# Designing a nanobody against an EthD domain-containing protein

The target was an EthD domain-containing protein from Nocardiaceae.

Target sequence: MTAKRLMLLATYNISKDRTEEEYDEFCREVDTPFYNSIPGVVRYSNWKVVEENLGSVGFKYIDFIVVEGDEPFKMFEDNQKIKDFIVKWEEQWAEFGTDEQYLGKNYQIVKLEEVAAPD

Starting nanobody, numbered sequentially along its chain: QVQLQESGGGLVQAGGSLRLSCAASAAIFKDNNMGWYRQAPGKERAAAAAATTGGKTVAADSVKGRFTISRDNAKNTVYLQMNSLKPEDTAVYYCAAAKSFFLGEYYWGQGTQVTVSS

Here is the predicted structure of the unmutated complex.
Amino acid sequence: MTAKRLMLLATYNISKDRTEEEYDEFCREVDTPFYNSIPGVVRYSNWKVVEENLGSVGFKYIDFIVVEGDEPFKMFEDNQKIKDFIVKWEEQWAEFGTDEQYLGKNYQIVKLEEVAAPD
Amino acid sequence: QVQLQESGGGLVQAGGSLRLSCAASAAIFKDNNMGWYRQAPGKERAAAAAATTGGKTVAADSVKGRFTISRDNAKNTVYLQMNSLKPEDTAVYYCAAAKSFFLGEYYWGQGTQVTVSS
């Protein structure tokens, strides 16, 4: 049995009816404390795009979710507390419906394996 | 068991209208957001419209003002009224249900073909 350290990267936008300041506060007070309290989550951080040098990437926000354990992606995806949190997050914050990307398509999760890192 | 059953597709001239229906089981309809996705030839499946359990409706910008989604709670049915149809709307249209569209745990219909001739 070998513990693995992996990452989920989520890219997304928030509802046009909400402000960045409101979301910043939600991230500090609710979102990051919640995810960082989950066993198997090593580090959860929220980031926003401040500058794009060539065109638009199509999203304003990026979440980095470092997970660890025997099956860290499965642990994360099967966690009922996380699922319940995402349902509430979607209701409160998610951008819903766009021409280029639907709500589910505007929210990409990329699963990453670490190739190299400093010691 | 049939969980989502679509109807109403067909061939229509540009500028015309169609109404798609999706009958859902009571269990699925009660607890899930409902939506319509479409897949045009050679393209990825994309959302067209959605209606949440809370009554919020949205439509993709490409169909906004032309497509209207509605829910009939008495019949456990969601409708997609498609007006001012364009050849670009030609696609297989899928009814979908999910507790959260972000979790990716979808129930899907079999799809119904909509063909818009020029």
């Amino acid at each position: 049995m070998t513990a693995k350290r992996l990452m989920l990267l989520a890219t997304y936008n928030i509802s046009k009816d909400r402000t960045e300041e409101e979301y910043d506060e939600f991230c500090r007070e609710v979102d990051t404390p919640f995810y960082n309290s989950i066993p198997g989550v090593v580090r959860y951080s929220n980031w926003k795009v401040v500058e794009e040098n060539l065109g638009s990437v199509g999203f304003k926000y990026i979440d980095f979710i470092v997970v660890e354990g025997d099956e860290p992606f499965k642990m994360f995806e099967d966690n009922q507390k996380i699922k319940d949190f995402i349902v509430k997050w979607e209701e409160q914050w998610a951008e819903f419906g766009t021409d280029e990307q639907y709500l589910g398509k505007n929210y990409q999760i990329v699963k990453l394996e670490e190739v190299a890192a400093p010691d | 068991q049939v969980q989502l059953q679509e109807s109403g597709g067909g061939l229509v001239q540009a500028g015309g209208s169609l109404r798609l229906s999706c009958a859902a089981s009571a269990a699925i309809f009660k607890d899930n957001n409902m939506g319509w996705y479409r897949q045009a030839p050679g393209k990825e499946r994309a959302a067209a419209a959605a209606a949440t359990t809370g009554g919020k409706t949205v439509a993709a910008d490409s169909v906004k003002g032309r497509f209207t989604i509605s829910r009939d709670n008495a019949k456990n049915t969601v409708y997609l009224q498609m007006n001012s149809l364009k050849p670009e709307d030609t696609a297989v249209y899928y009814c979908a249900a999910a507790k959260s569209f972000f979790l990716g745990e979808y129930y899907w219909g079999q799809g119904t073909q909509v063909t818009v001739s020029s």

Every structure and binding outcome here came from prediction, and none was measured.

## CDR2 and CDR3 along the target helix

Looking first at the binder mutations Lys56 to Arg in CDR2 and Lys99 to Arg in CDR3, the predicted verdict was strongly favorable. Lys56 had only grazed target Phe96. Arg56 hydrogen-bonded to the target backbone at Glu90, Glu91 and Ala94, and lay against Glu91 and Phe96. Arg99 kept the lysine's contact with target Val87 and added a salt bridge to Asp84. Elsewhere, binder Thr52 and Gly54 gained hydrogen bonds to target Glu91, as did binder Asp61 to target Thr98.

Why might arginine do better with the same charge? Its broad guanidinium group donates hydrogen bonds in several directions, which probably suited the backbone carbonyls where the target helix ends. This variant could not divide the credit between the mutations, and both were carried forward.

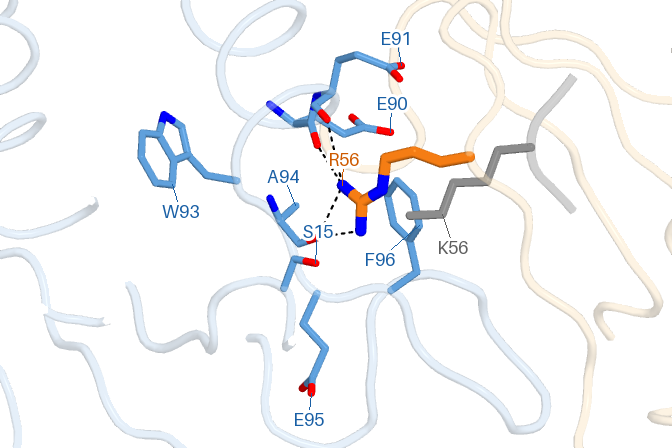
Binder Lys56 to Arg, with the old side chain in gray, the new one in orange, and target residues including Glu90, Glu91, Ala94 and Phe96 in blue. Throughout, dashed lines are the polar contacts of just the one model drawn; the description keeps to bonds found in a majority of the models.

Changing Arg56 to Ala left the nanobody a far weaker predicted binder than the best design so far. Alanine made no lasting contact with the target, and the nearby hydrogen bonds from binder Thr52 and Gly54 to target Glu91 disappeared as well. A methyl group evidently offered neither the reach nor the donors of arginine.

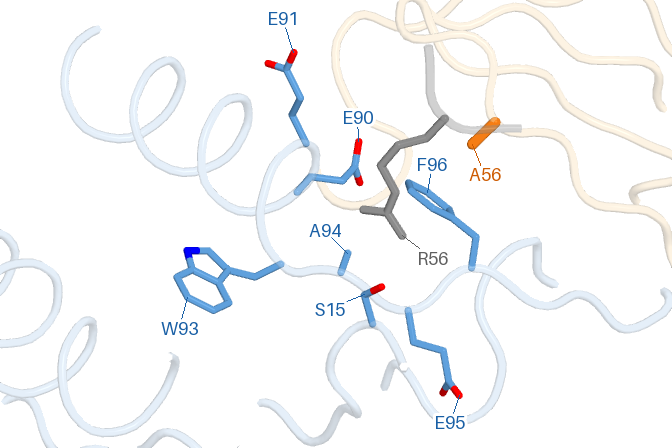
Binder Arg56 to Ala, with target Glu90, Glu91, Ala94 and Phe96.

On the matter of Gly54 to Asn in CDR2 with Phe102 to Trp in CDR3, predicted binding suffered. Asn54 touched target Glu91 but lacked glycine's backbone hydrogen bond to it. Phe102 had nestled among target Trp89, Glu90, Ala94, Phe96 and Tyr107, whereas the larger tryptophan lay against target Ile86, Leu103, Tyr107 and Ile109. Either mutation could have been responsible, and neither was kept.

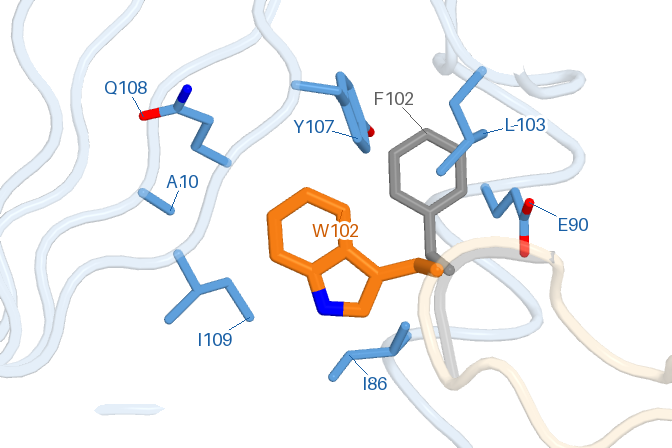
Binder Phe102 to Trp, with target Ile86, Glu90, Leu103, Tyr107 and Ile109.

Consider Arg56 to Trp, which greatly worsened modelled binding. Tryptophan still rested on target Phe96, but the hydrogen bonds to the target backbone were gone, and binder Phe102 traded several of its partners for target Ile86 and Ile109. Bulk alone, it seemed, could not do the arginine's job.

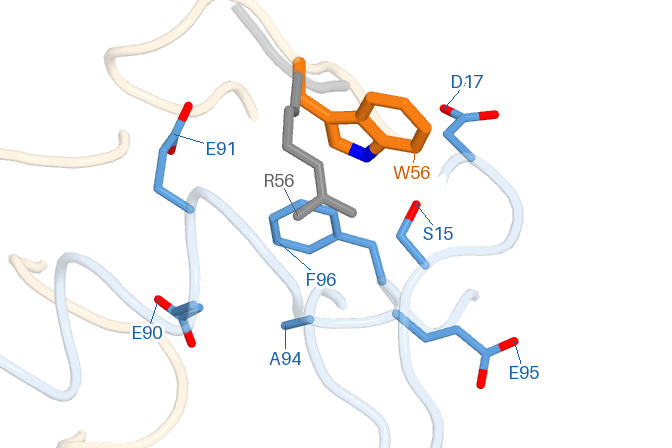
Binder Arg56 to Trp, beside target Glu90, Glu91, Ala94 and Phe96.

## CDR3 and the surface around target Glu90

Looking at Arg99 to Tyr, the computed verdict was unfavorable. Tyrosine made a plausible set of contacts, lying along target Lys83, Asp84 and Val87 and hydrogen-bonding to Asp84. But a neutral side chain cannot form a salt bridge, and that loss may have outweighed the added packing. Binder Asp61 also came close to the like charge of target Asp99. Arginine stayed.

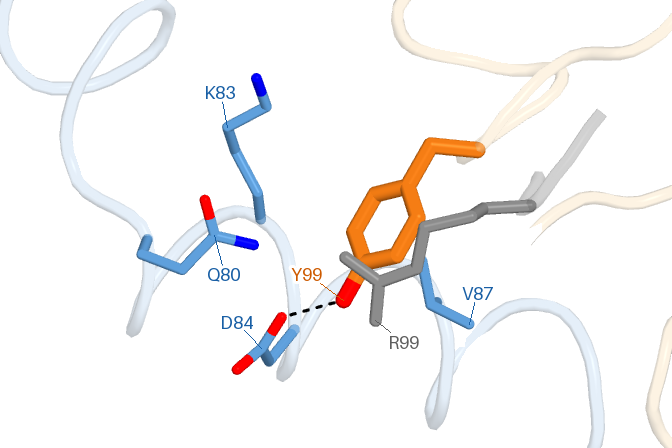
Binder Arg99 to Tyr, with target Gln80, Lys83, Asp84 and Val87.

One position along, Ser100 to Tyr left the nanobody a much weaker binder in the prediction. Serine's small hydroxyl had hydrogen-bonded to target Glu90, while tyrosine leaned on Ile86 and Val87 instead. Binder Leu103 lost its hold on target Lys83 and Ile86, and binder Glu105 lost its salt bridge to Lys83. The ring probably crowded its own neighbors off the helix.

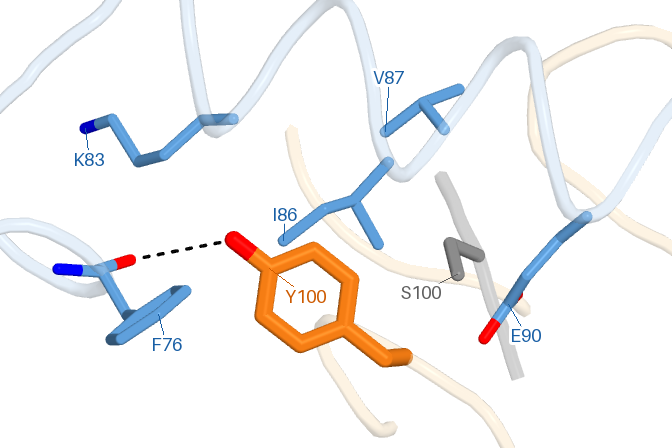
Binder Ser100 to Tyr, with target Lys83, Ile86, Val87 and Glu90.

As for Asn33 to Trp in CDR1 with Phe101 to Val in CDR3, expected binding suffered badly. Position 33 exchanged a hydrogen bond to target Glu90 for contact with Phe96. Val101 kept both the backbone hydrogen bond to target Glu90 and the contact with Phe96, though binder Phe102 came away from target Ala94 and Phe96. The lost polar partner, the added bulk or the missing ring could each have mattered.

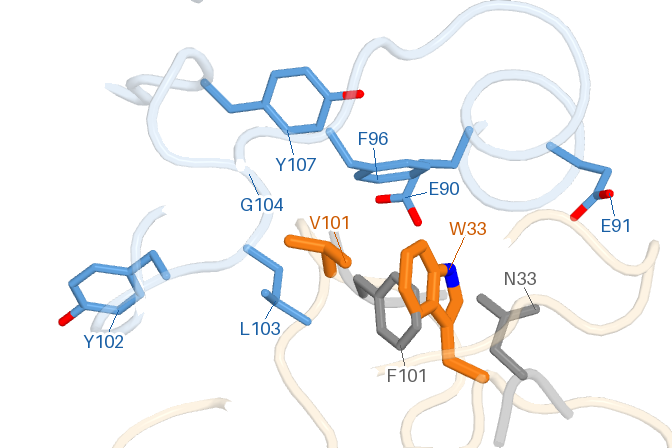
Binder Asn33 to Trp and Phe101 to Val, with target Glu90, Phe96, Tyr102 and Leu103.

Now consider Ser100 to Pro, which sharply worsened predicted binding. Proline has no hydroxyl to offer target Glu90, and it only brushed that residue and Ile86. The whole nanobody shifted, losing the salt bridge from its Arg99 to target Asp84 and hydrogen bonds to target Glu91 and Thr98. Proline's constrained backbone may have reshaped the loop, but what it shared with tyrosine was the loss of serine's hydrogen bond.

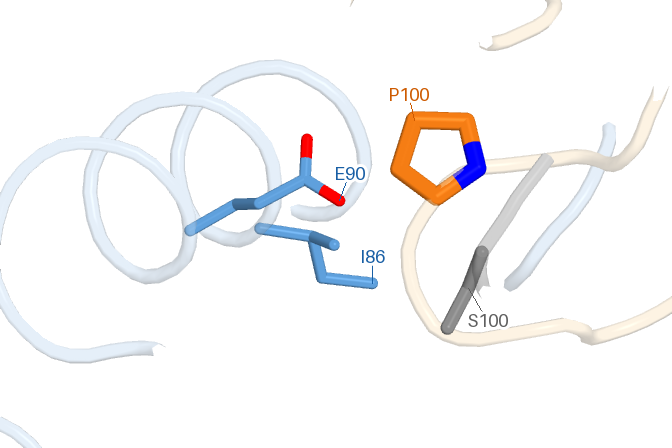
Binder Ser100 to Pro near target Ile86 and Glu90, with the old binder laid onto the new pose.

Looking at Phe101 to Tyr together with Phe102 to Ile, the modelled verdict was strongly unfavorable. Tyr101 retained the backbone hydrogen bond to target Glu90, but rested on that glutamate instead of Phe96. Ile102 reached only target Ile86 and Ile109, leaving the site beside Trp89 and Tyr107. Shape may have mattered here as much as hydrophobicity, although the two effects could not be separated.

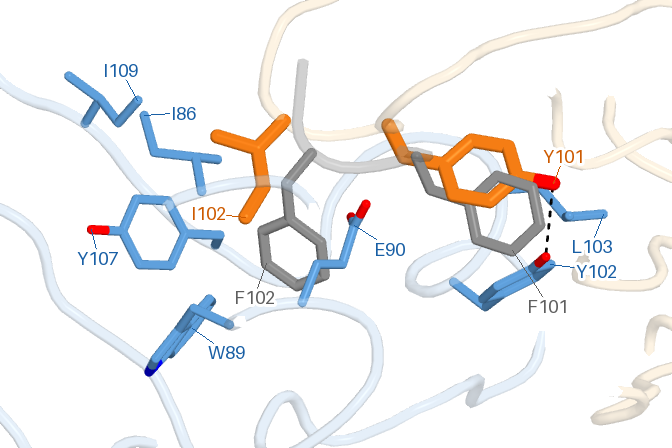
Binder Phe101 to Tyr and Phe102 to Ile, with target Ile86, Trp89, Glu90, Tyr107 and Ile109.

Phe101 to His, on its own, left a far weaker predicted binder. The smaller, more polar ring gave up target Glu90 and Phe96 and, in a shifted pose, met Tyr12 and Trp89 and hydrogen-bonded to Asp63. Binder Asp31 gained a salt bridge to target Lys83, while binder Arg99 lost its own to Asp84. The phenylalanine had apparently helped set how the nanobody docked.

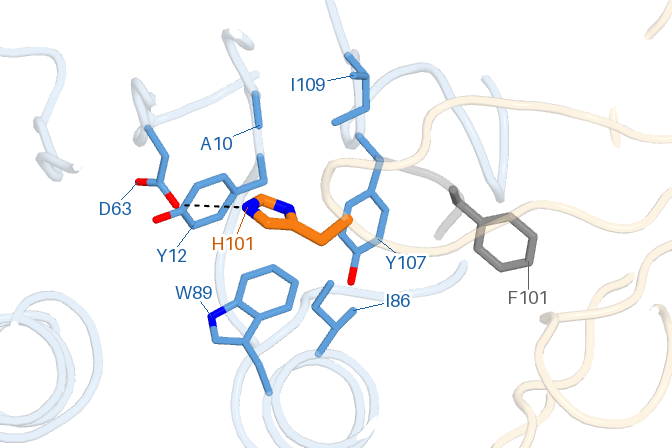
Binder Phe101 to His near target Tyr12, Asp63 and Trp89, with the old binder laid onto the new pose.

On the matter of Arg56 to Lys with Phe102 to Ser, computed binding suffered heavily. Lysine touched target Phe96 without making arginine's hydrogen bonds to the backbone. Serine hydrogen-bonded to target Glu90 and touched Tyr107, but no longer reached Trp89, Ala94 or Phe96. Both loops had lost contacts, so neither could take all the blame.

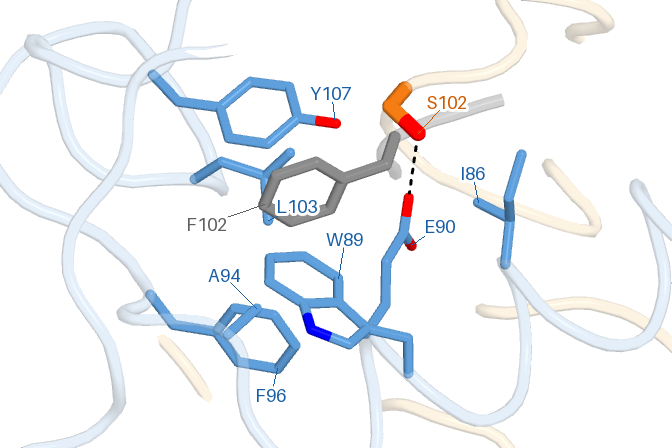
Binder Phe102 to Ser, with target Trp89, Glu90, Ala94, Phe96 and Tyr107.

Consider next Arg99 to Phe with Phe102 to Tyr, which made predicted binding far worse. The variant could not be placed reliably on the target, so there were no new contacts to interpret. Removing the charge opposite target Asp84 and adding a hydroxyl to a closely packed ring were both possible causes. The best design so far still carried only the two arginine mutations.

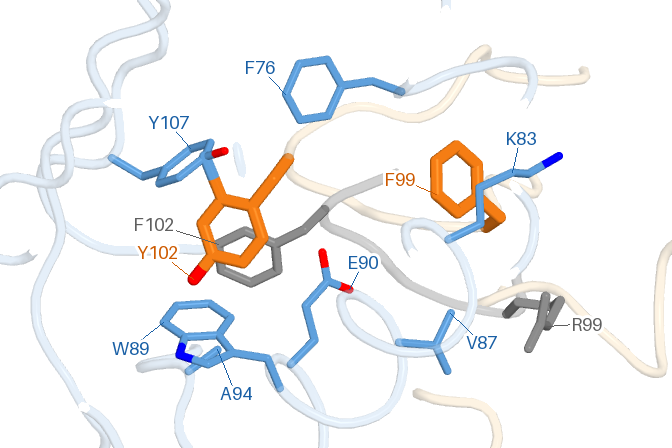
Binder Arg99 to Phe and Phe102 to Tyr, with target Lys83, Val87, Trp89, Glu90 and Tyr107.

## The flank of CDR2 and the base of CDR3

Looking at Val58 to Lys in CDR2, the predicted verdict was strongly unfavorable. Valine had sat against target Phe96, and lysine kept that contact while extending to Gly97. However, the backbone hydrogen bond between binder Ala47 and target Glu100 was lost, along with the bond from binder Asp61 to target Thr98. A long, charged side chain perhaps disturbed a target loop that fitted well against compact valine.

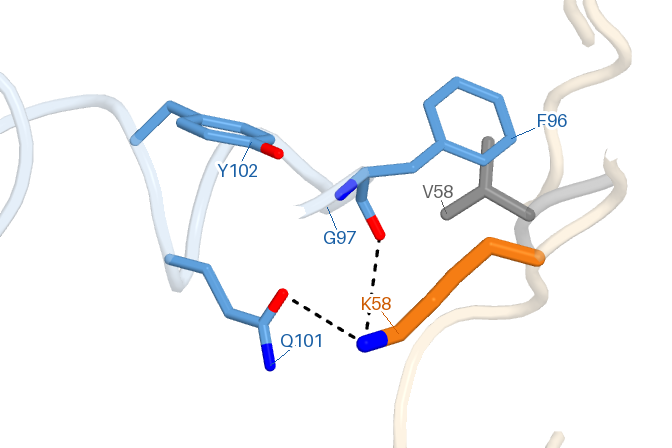
Binder Val58 to Lys, with target Phe96, Gly97, Gln101 and Tyr102.

Ala98 to Val, at the base of CDR3, left the nanobody a stronger predicted binder. Neither alanine nor valine touched the target consistently, so direct contacts did not explain the gain. One possibility is that the branched side chain filled space within the nanobody and steadied the loop. This variant became the best design so far, and Val98 was carried forward with both arginines.

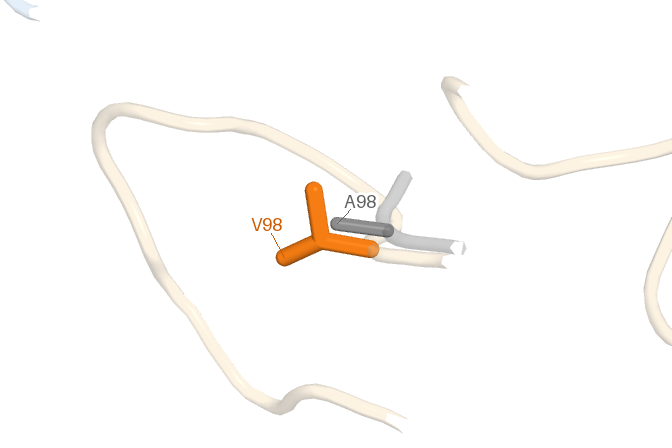
Binder Ala98 to Val, with no target residue close enough to be drawn.

## The aromatic pair and the end of the helix

Returning to Gly54 to Asn with Phe102 to Trp, now alongside Val98, modelled binding suffered again. This time Asn54 kept the backbone hydrogen bond to target Glu91, so losing that bond could not explain both results. On both occasions, Trp102 lay against target Ile86 and lost Trp89 and Ala94, while target Glu91 lost its hydrogen bond with binder Thr52 and its packing with Arg56. Those shared changes were likelier causes.

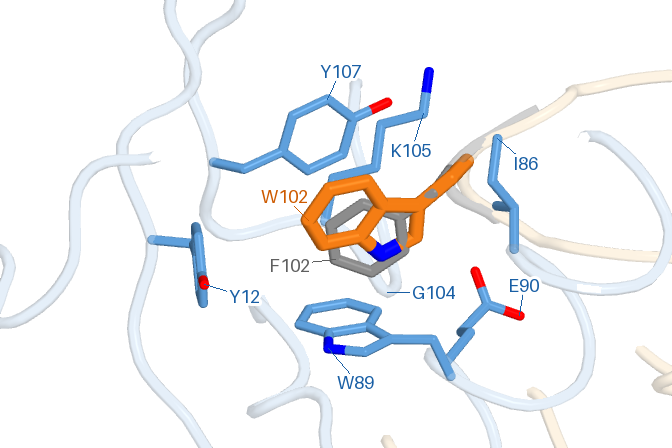
Binder Phe102 to Trp, with target Ile86, Trp89, Glu90 and Tyr107.

Consider Phe101 to Trp with Phe102 to Trp, which greatly worsened expected binding. In the best design so far, both phenylalanines hydrogen-bonded through the backbone to target Glu90, and Phe101 also lay against target Phe96 and Tyr102. Those contacts vanished, with Trp101 moving to target Tyr107 and Trp102 to Leu8, Phe76 and Ile109. Together, the larger rings were probably too bulky for the original site.

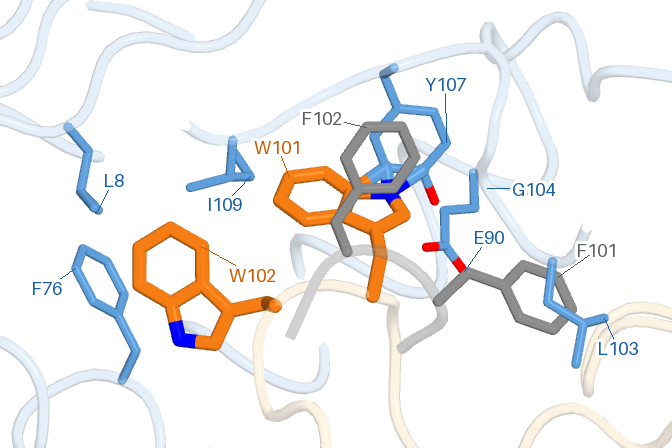
Binder Phe101 to Trp and Phe102 to Trp near target Leu8, Phe76, Tyr107 and Ile109, with the old binder laid onto the new pose.

Looking at Arg56 to Lys alone, the computed verdict was strongly unfavorable. Where arginine had engaged the target backbone at Glu90, Glu91 and Ala94, lysine found no stable partner. Because Arg99 stayed in place, this variant isolated the importance of Arg56. Positive charge was not enough, and the likeliest reason was the shape and hydrogen bonding of the guanidinium group.

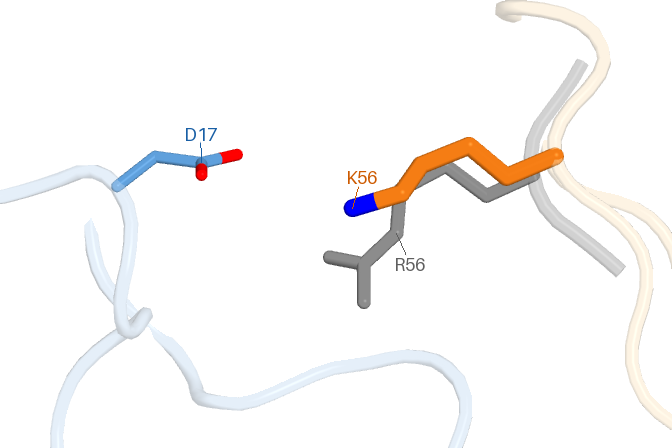
Binder Arg56 to Lys near target Asp17, with the old binder laid onto the new pose.

Arg56 to Tyr with Phe101 to Arg left the nanobody a far weaker binder by prediction. No dependable docking arrangement emerged, so contacts could not account for the result. The variant had removed both the arginine at the end of the target helix and a ring beside target Phe96, each already costly to replace alone, and it was not kept.

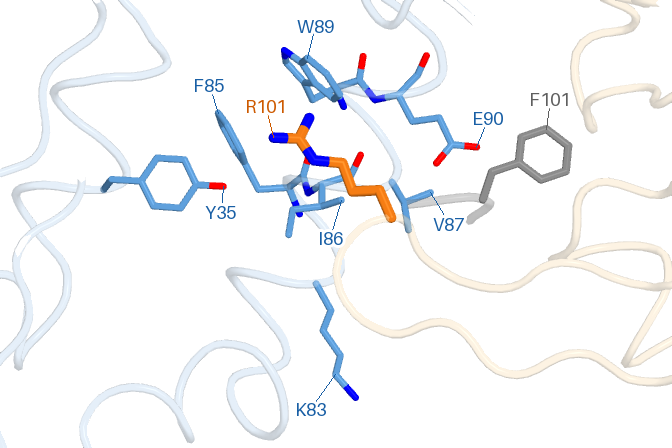
Binder Phe101 to Arg near target Ile86, Val87, Trp89 and Glu90, with the variant laid onto the earlier design's pose.

## The whole interface

The best design overall combined Lys56 to Arg, Ala98 to Val and Lys99 to Arg. It was predicted to bind far better than the starting nanobody, with a confidently modelled interface.

Final sequence: QVQLQESGGGLVQAGGSLRLSCAASAAIFKDNNMGWYRQAPGKERAAAAAATTGGRTVAADSVKGRFTISRDNAKNTVYLQMNSLKPEDTAVYYCAAVRSFFLGEYYWGQGTQVTVSS

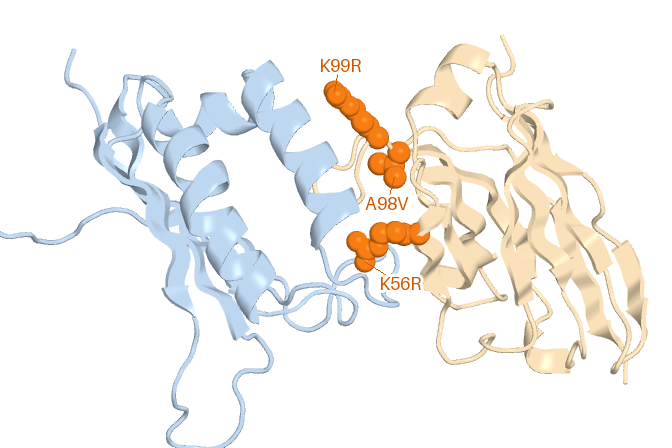
The final complex, with the target in pale blue, the binder in pale orange, and side chains that differ from the start as orange spheres.

So what did this target want from a binder? The predictions favored arginine at binder position 56, hydrogen-bonding to the backbone at the end of the target helix, and, on thinner evidence, arginine at 99, paired with target Asp84. Around target Glu90, they favored a small, polar serine at binder position 100, followed by phenylalanines at 101 and 102, the first against target Phe96 and the second among Trp89, Ala94 and Tyr107. Position 102, however, was only ever mutated in combination. Valine was preferred to lysine at 58 and to alanine at 98.

Other contacts were present but never tested alone. Binder Asn33 bonded to target Glu90, binder Thr52 and Gly54 to target Glu91, binder Leu103 and Glu105 met target Lys83, and the framework held target Tyr102.

The predictions argued against treating lysine as a substitute for Arg56, giving up the charge at 99, putting a bulky ring or proline at 100, and making the phenylalanine pair larger, smaller or more polar. New contacts generally did not compensate when they displaced the existing ones around target Glu90 and Phe96.